# Substitutions in a minibinder against a Pseudomonadota AAA family ATPase

The target is an AAA family ATPase from Pseudomonadota.

Target sequence: MHDCESLQPLIVLITGASGVGKTTLLKEIEQHYPQETISSHFFDSIGVLSFDDMIQQYGSTEKWQEVTTRRWIERLSQIHDKKLIFLEGQFNPEFALVPLREQGIENYLMICLHTEQAIREHRLSVLRNQPELADIHMNNWALFLKKKTIEMGGIILDSSKHDTNTLAMELIELIRKKLNLKSVRRG

Starting binder: MTLDELFERLAEEALRRLRLRHPDDPELFERFERAARREERRVPGVDTLRDAARLALAFRSEFLYDAGIKPFAAIIMMKQLRREAREELR

This is the structural model for those sequences.
């Protein structure tokens, strides 16, 4: 290792539908890193417009999401004092590609957290008391996010088959590999 | 107005908007009716506020699916409709 201080942050983008366990996974991962070396961000914290406002201001909900994803990537690109930067939320991962390229960001992971429909709907209906989110549209959204992540060469983590701790260890290993590959190239 | 009455009104409004938006597409109405009957069988009777709300929202949910509305747009539209229903009950 030649210079740990000169490494660019690794940006870890985590998408997935409601009920797949994104926030729980992120909380587990945070316990494995010094808090001063990481920052975690939530896509919806920037504000989510109503349907009517998205149509009026952007022409479509997809355009709102595209612009909002670009805005997130631009914000994250300005964070220089962290080793790891997490963004989790519900967004089409394809919308990150152009902004990532425009900002010159190559040090990133694209993750989709996925869960079988029955397990995801149980989490929504019973554990989160949000049965209204356990509908066909959320299932179609979950499948769409998985499909788009695969198409762009991202990584699927399946919370149906593994508990949160196991998934966290898998993601930590992916992070280590990505950071170590960058370090070897420099040195 | 009760929650059941409100959600029944929302379902009626969704059907009215469907007819107005697609006056020349009779297959669209047939698909909407099939979707509504599928949800009616899954929520037998309308004897609780929650069942009535699910039935009313299912008309809109199934219509969006059968009409090929993109998944994210459908989620956001349903979120707004649920918010409006809650505000009407205040």
């Amino acid at each position: 290792m030649h210079d740990c201080e000169s490494l660019q942050p690794l940006i870890v983008l985590i998408t997935g539908a409601s009920g797949v366990g994104k926030t729980t996974l992120l909380k587990e991962i945070e316990q494995h890193y010094p808090q001063e070396t990481i920052s975690s961000h939530f896509f919806d914290s920037i504000g989510v417009l109503s349907f009517d406002d998205m149509i009026q201001q952007y022409g479509s909900t997809e355009k709102w999401q595209e612009v909002t994803t670009r805005r997130w990537i631009e914000r994250l690109s300005q964070i220089h004092d962290k080793k790891l930067i997490f963004l989790e939320g519900q967004f089409n991962p394809e919308f990150a590609l152009v902004p990532l390229r425009e900002q010159g960001i190559e040090n990133y992971l694209m993750i989709c957290l996925h869960t079988e429909q029955a397990i995801r709907e149980h989490r929504l209906s019973v554990l989160r008391n949000q049965p209204e989110l356990a509908d066909i549209h959320m299932n179609n959204w979950a499948l769409f996010l998985k499909k788009k992540t695969i198409e762009m060469g991202g990584i699927i983590l399946d919370s149906s088959k593994h508990d949160t701790n196991t998934l966290a260890m898998e993601l930590i290993e992916l992070i280590r590999k990505k950071l170590n590959l960058k370090s070897v190239r420099r040195g | 107005m009760t929650l059941d009455e409100l959600f029944e009104r929302l379902a009626e409004e969704a059907l009215r908007r469907l007819r107005l938006r697609h006056p020349d597409d009779p297959e669209l109405f047939e698909r909407f009716e099939r979707a509504a009957r599928r949800e009616e069988r899954r929520v037998p009777g309308v004897d609780t506020l929650r069942d009535a709300a699910r039935l009313a929202l299912a008309f809109r949910s199934e219509f969006l699916y059968d009409a090929g509305i993109k998944p994210f747009a459908a989620i956001i539209m349903m979120k707004q409709l649920r918010r409006e229903a809650r505000e009407e009950l205040r």

Every structure here, and every gain, loss or tie, is a computational estimate rather than a measurement.

## Trial 1: I75F

Binder I75, in helix 4, packs against target H137, M138 and W141. With phenylalanine there, computed binding goes down, and the starting design remains the reference. The variant has no reliable pose, so its contacts are unknown. The larger ring may be hard to accommodate in this version of the binder.

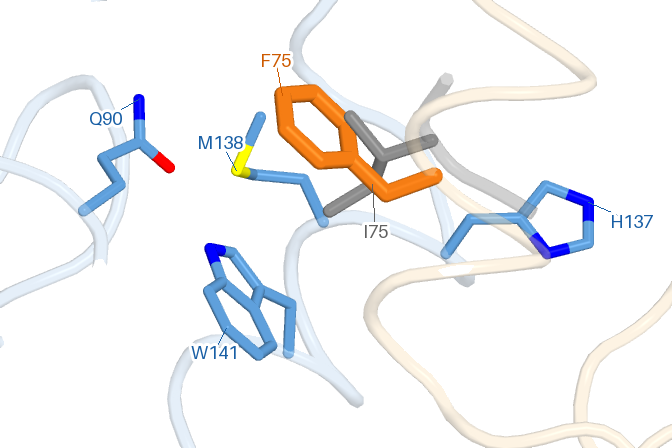
I75F near target Q90, H137, M138 and W141, with the old side chain gray, the new one orange and target residues blue. Throughout, dashed lines are the polar contacts of just the one model drawn; the discussion ignores those that don't recur across predictions.

## Trial 2: R50E

R50 lies in binder helix 3 and makes no stable contact with the target. The predicted effect of reversing its charge is negative, and the binder is no longer placed with confidence. Contacts do not explain this, though the charge could matter within the binder itself.

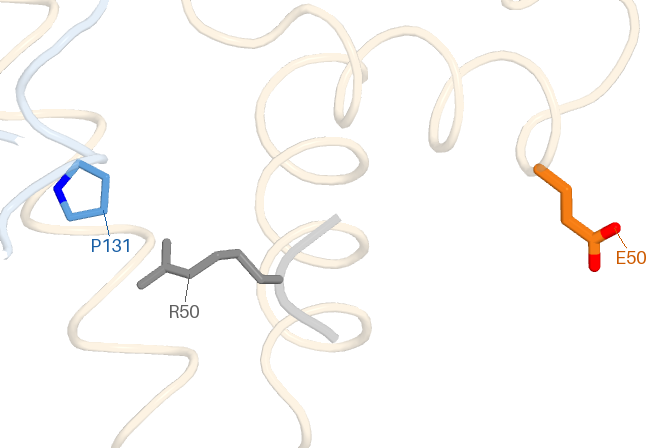
R50E overlaid on the earlier pose, with target P131.

## Trial 3: E40A/R50E/Y65D/I76V

Binder E40, in a loop, and R50 have no steady partners. Y65 in helix 3 rests on target I136, and I76 in helix 4 on target F51, M54 and T61. The combination is inferior by the score and yields no dependable pose. R50E is already unfavorable alone, so the loss need not come from the reduced hydrophobic surface at 65 and 76.

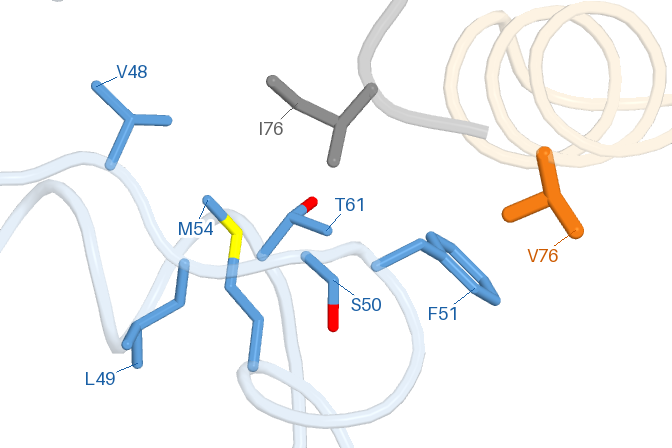
I76V overlaid on the earlier pose, near target F51, M54 and T61.

## Trial 4: A74K/I75A

Both helix 4 residues touch target H137, and I75 also reaches target M138 and W141. The modelled interaction gets weaker, with no trustworthy placement. Lysine could crowd the histidine, or alanine could leave the hydrophobic patch uncovered; this trial cannot separate the two.

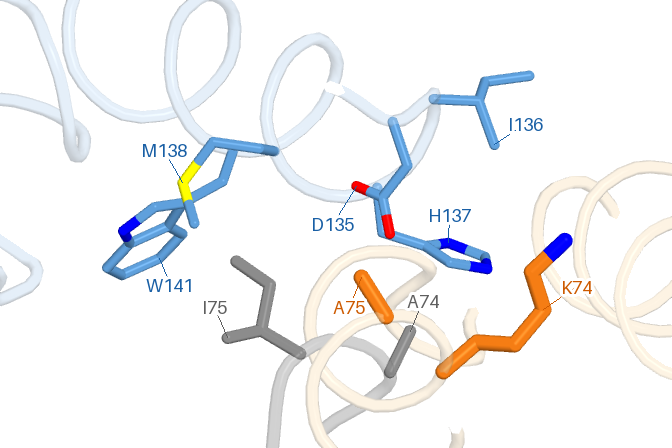
A74K/I75A overlaid on the earlier pose, near target H137, M138 and W141.

## Trial 5: L64R/Y65V

In binder helix 3, L64 leans on target H137 and Y65 on target I136. Computed binding drops, and the pose is uncertain. Possible causes are a charge at a packing position and the modest helix propensity of valine.

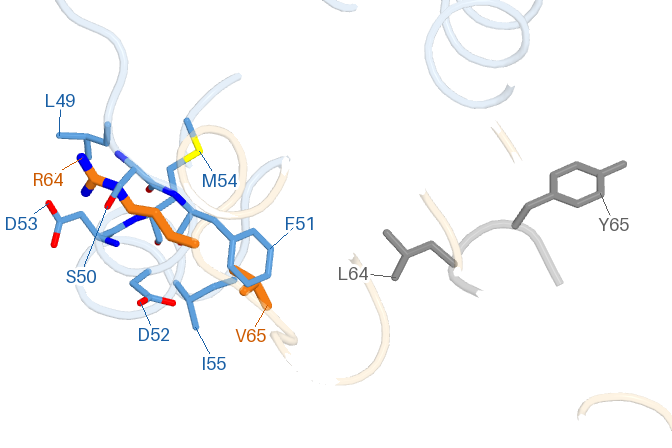
L64R/Y65V overlaid on the earlier pose, with target residues L49 through I55.

## Trial 6: R21H

R21, in binder helix 1, has no consistent target contact. The predicted effect is positive, and this variant becomes the reference. H21 has no steady partner either, and binder L64 loses its packing on target H137, so the contacts leave the gain unexplained.

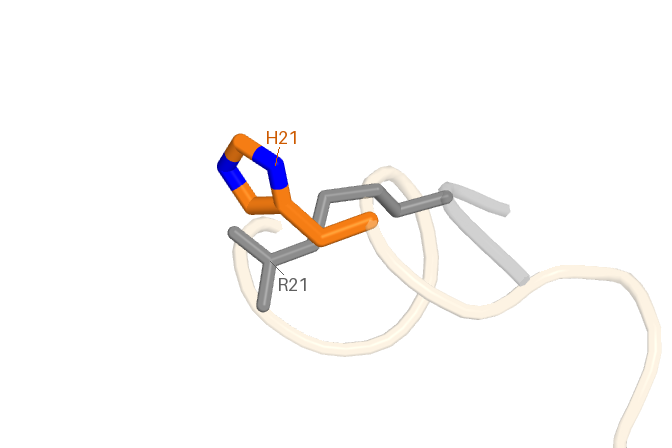
R21H with the old binder overlaid on the new pose and no target residue close enough to draw.

## Trial 7: R42G/I75F

Binder R42 is a loop residue without a steady partner, while I75 sits on target H137, M138 and W141. The modelled interaction gets stronger, and both substitutions are carried forward.

F75 keeps target M138 and W141 and trades H137 for Q90, while G42 makes no stable contact. In helix 1, binder L20 and H21 now touch target D52 and I55, respectively. Binder R17 loses its salt bridge to target D52, and binder E13 comes close to that like charge. An aromatic ring suits methionine and tryptophan neighbors, but I75F alone scores lower in trial 1, so its value appears to depend on H21, G42 or both.

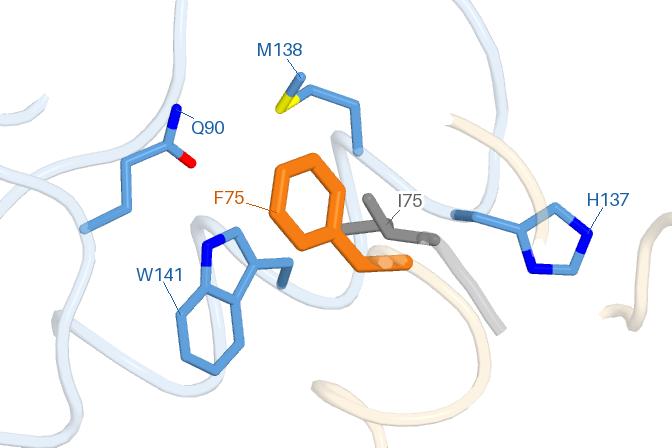
I75F beside target Q90, H137, M138 and W141.

## Trial 8: F72I

Binder F72, near the start of helix 4, packs on target T61, W64, Q65 and W141. Computed binding goes down sharply, and no convincing pose remains. With the neighboring binder residues as they are, the shorter, branched isoleucine probably cannot replace the ring's packing.

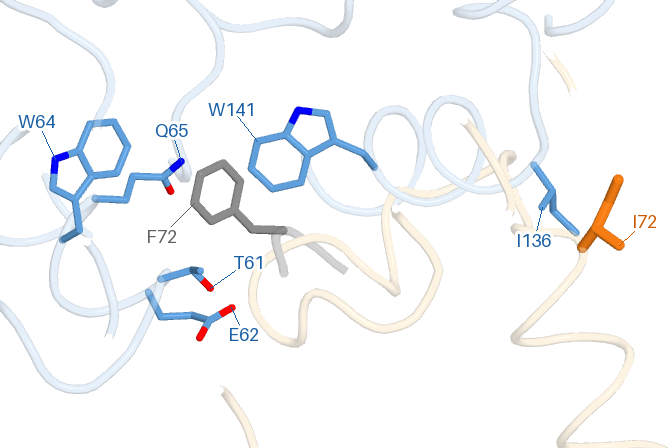
F72I overlaid on the earlier pose, near target T61, W64, Q65 and W141.

## Trial 9: A58D/F72I/K79R

Binder A58 in helix 3 has no steady contact, F72 lies against the target patch around W64 and W141, and K79 in helix 4 only grazes target D44 and L133. The variant is far inferior by the score and cannot be placed reliably. F72I alone produces a large drop on this reference, so little can be learned about the other two substitutions.

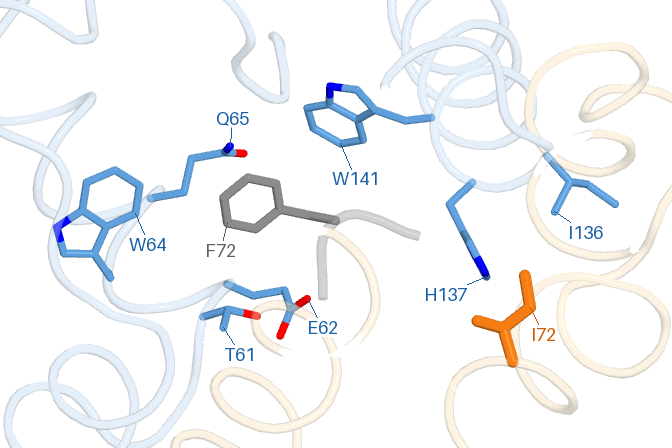
F72I overlaid on the earlier pose, among target T61, E62, W64, Q65 and W141.

## Trial 10: R17K/L64I

R17 in binder helix 1 packs on target F51, and binder L64 just brushes target H137. The predicted effect is strongly negative, leaving the pose unresolved. The old contacts do not account for so large a loss from two conservative substitutions.

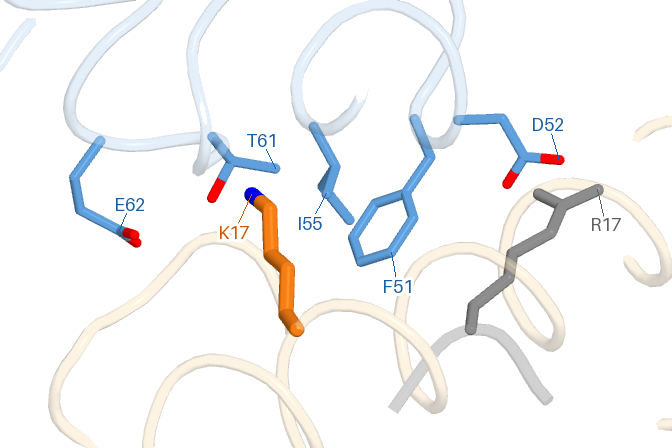
R17K overlaid on the earlier pose, near target F51, D52 and I55.

## Trial 11: E13N/R60V/Q80T

Binder E13 in helix 1 sits near the similarly charged target D52, and R60 in helix 3 skims target I136. Q80 in helix 4 hydrogen bonds to the backbone of target L49 and F51 and packs on S50. Computed binding goes up, making this the new reference.

N13 and V60 have no steady contacts, while T80 keeps the bond to the target F51 backbone. Binder R17 regains its salt bridge with target D52, and binder S61 hydrogen bonds to target H137, although binder L20 and P71 lose some packing. Relief of the repulsion near D52 is a plausible reason, but no substitution is tested alone.

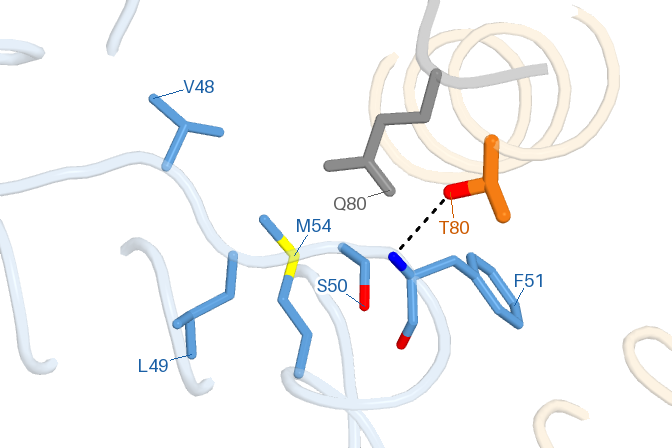
Q80T beside target V48, L49, S50, F51 and M54.

## Trial 12: A74I/K79V/R82L

In helix 4, A74 packs on target H137 and K79 lightly touches target V48. R82 forms a salt bridge with target D135, packs on E132 and hydrogen bonds to its backbone. The modelled interaction is essentially unchanged, so the reference stays.

I74 and V79 have no stable partners, and L82 packs on target L133. Binder S61 loses its bonds to target H137, while binder P71 gains target F144 and A73 gains a backbone hydrogen bond with target E62. Gains and losses may cancel, and the salt bridge at 82 seems dispensable in this combination.

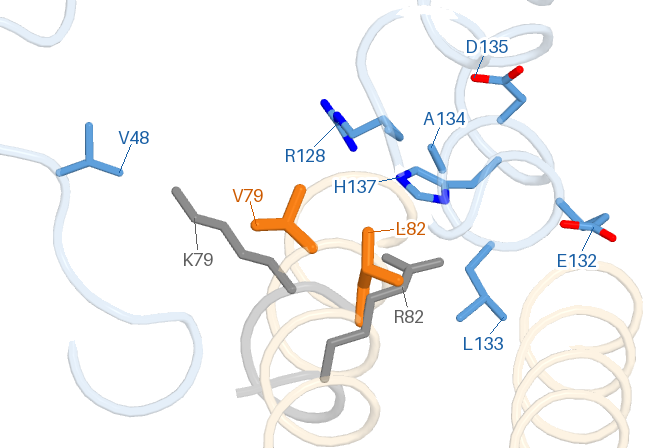
K79V/R82L near target V48, E132, L133 and D135.

## Trial 13: P71Q/F72K

Binder P71 begins helix 4 against target N140 and W141, and F72 contacts target M54, T61, W64, Q65 and W141. The modelled interaction becomes much weaker, with no credible pose. Putting polar side chains on this largely hydrophobic patch probably costs packing, and losing proline may also loosen the start of the helix.

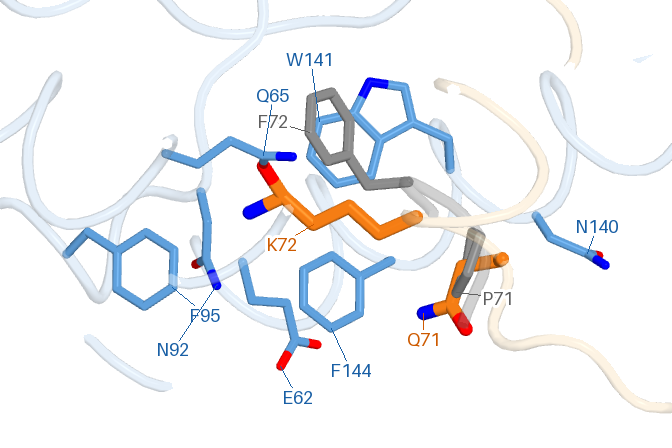
P71Q/F72K near target E62, Q65, F95, N140, W141 and F144.

## Trial 14: R17V/Y65Q/P71N/R82Y

Binder R17 packs on target F51 and pairs with D52. Y65 touches target I136 and N140, P71 touches target N140 and W141, and R82 engages target E132 and D135. Computed binding falls steeply, and the placement is unreliable. The substitutions remove both arginines' salt bridges and, as in trial 13, the proline. That makes P71 a suspect, though neither trial isolates it.

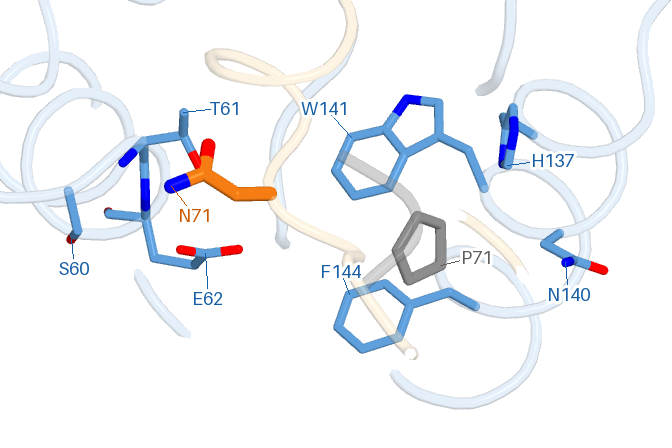
P71N overlaid on the earlier pose, near target N140, W141 and F144.

## Trial 15: F72I/A73P

Binder F72 covers target M54, T61, W64, Q65 and W141, while A73 makes only glancing contact with target F51, T61 and E62. This pair is superior by the score and enters the reference.

I72 keeps target T61, Q65 and W141, gives up M54 and W64, and reaches E62, F95 and F144. P73 packs on target E62. Binder S61 gains a hydrogen bond to target D135, while binder R82 loses its bond to the target E132 backbone. Proline is tolerated in a helix's first turn and may position isoleucine toward the aromatic residues. That would explain the contrast with trials 8 and 9, although the substitutions from trial 11 are now present too.

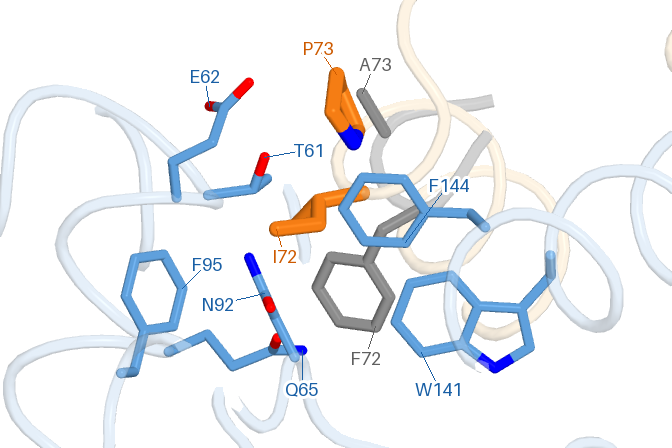
F72I/A73P among target T61, E62, Q65, F95, W141 and F144.

## Trial 16: R17I/S61A/Y65N/K79R

Binder R17 packs on target F51 and forms a salt bridge with D52. S61 hydrogen bonds to target D135 and H137, Y65 contacts target I136, H137 and N140, and K79 pairs with target D44. The predicted effect is positive, and all four substitutions are kept.

I17 stays on target F51 without the salt bridge, and A61 retains a backbone hydrogen bond with target H137. N65 packs on target I136 and hydrogen bonds to N140. R79 keeps the bridge to target D44 and adds packing on V48. Binder L20 also reaches target F51 and I76 reaches target W64, though binder E84 approaches the negative target D52. Extra nonpolar packing and the new amide hydrogen bond may outweigh the lost polar contacts, but the credit cannot be divided.

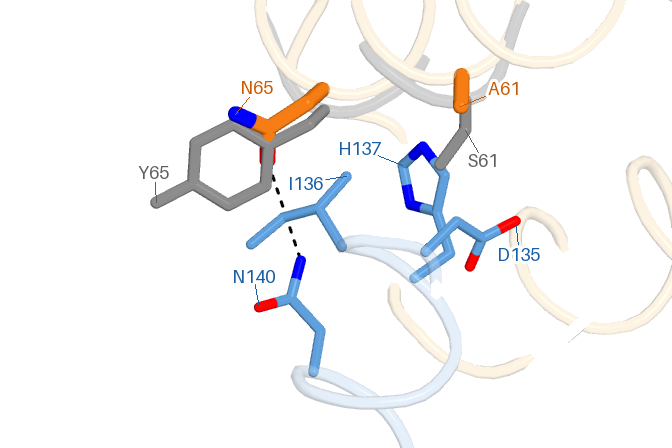
S61A/Y65N beside target D135, I136, H137 and N140.

## Trial 17: H22A/I76V

Binder H22 is a loop residue with no steady contact, and I76 packs on target F51, M54, T61 and W64. Computed binding holds about level, and the reference is retained. A22 has no stable partner, V76 no longer reaches target W64, and binder R79 loses its bridge to target D44. The packing that valine preserves appears sufficient here.

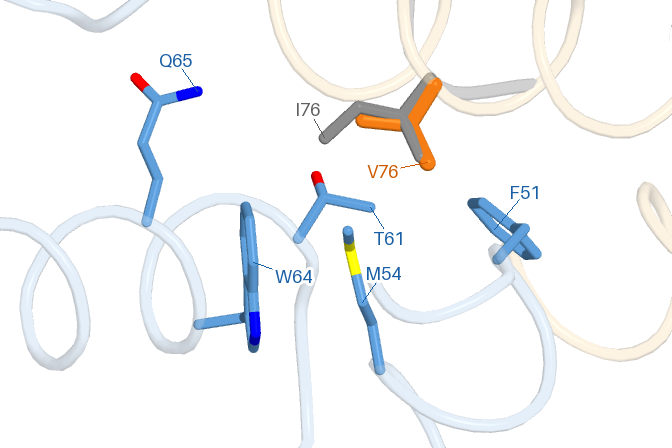
I76V near target F51, M54, T61, W64 and Q65.

## Trial 18: V46A/I76V

Binder V46 lies in a loop without a steady target partner, while I76 again touches target F51, M54, T61 and W64. The modelled interaction weakens, so neither substitution is kept. V76 loses target W64 as before, and A46 makes no stable contact. The contrast with trial 17 suggests that V46A harms the binder's own packing, or that H22A offsets a cost of I76V; the contacts cannot decide.

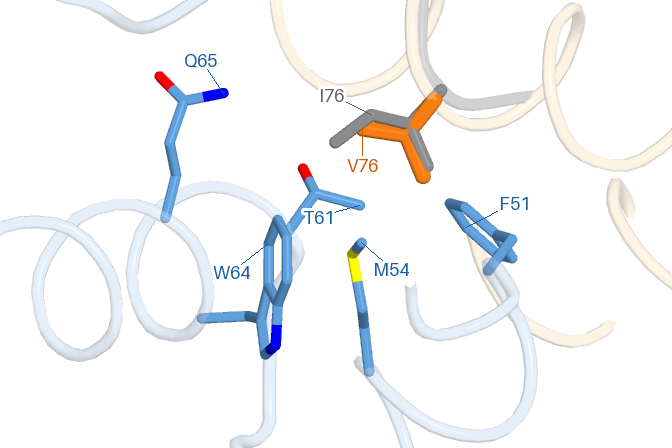
I76V with target F51, M54, T61, W64 and Q65.

## What the predictions favor

The best design comes from trial 16. It carries E13N/R17I/R21H/R42G/R60V/S61A/Y65N/F72I/A73P/I75F/K79R/Q80T, has a confidently modelled interface and is far superior to the start by the score.

Final binder: MTLDELFERLAENALRILRLHHPDDPELFERFERAARREERGVPGVDTLRDAARLALAFVAEFLNDAGIKPIPAFIMMRTLRREAREELR

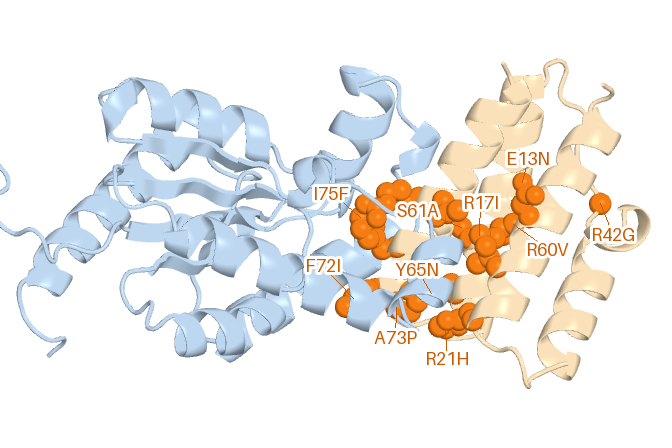
The final complex, with the target pale blue, the binder pale orange and side chains that differ from the start as orange spheres.

The predictions favor a hydrophobic face on binder helix 4. P71 meets target F144, I72 lies against target F95, W141 and F144, and F75 covers target M138 and W141. I76 spans target F51, M54, T61 and W64. These choices depend on context: isoleucine at 72 scores well only in the design that adds P73, and phenylalanine at 75 only with H21 and G42.

Target F51 draws further packing from binder I17, L20, H21 and M77, and its backbone hydrogen bonds to binder T80. Target H137 is surrounded by binder A61, L64, A74 and M78, while the short amide of binder N65 bonds to target N140.

Around this core, arginines complement the target's acids: binder R16 with D52, R79 with D44 and R82 with D135. The last two bridges can each be lost in a variant with little predicted change, so they look secondary to the packing.

The predictions argue against polar replacements at binder 71 and 72 together, the A74K/I75A and L64R/Y65V pairs, and glutamate at 50. Acidic side chains near target D52 are probably best avoided, although the final design still has E84 there. Positions without target contacts also deserve care, since substitutions at binder 21 and 50 each shift computed binding on their own.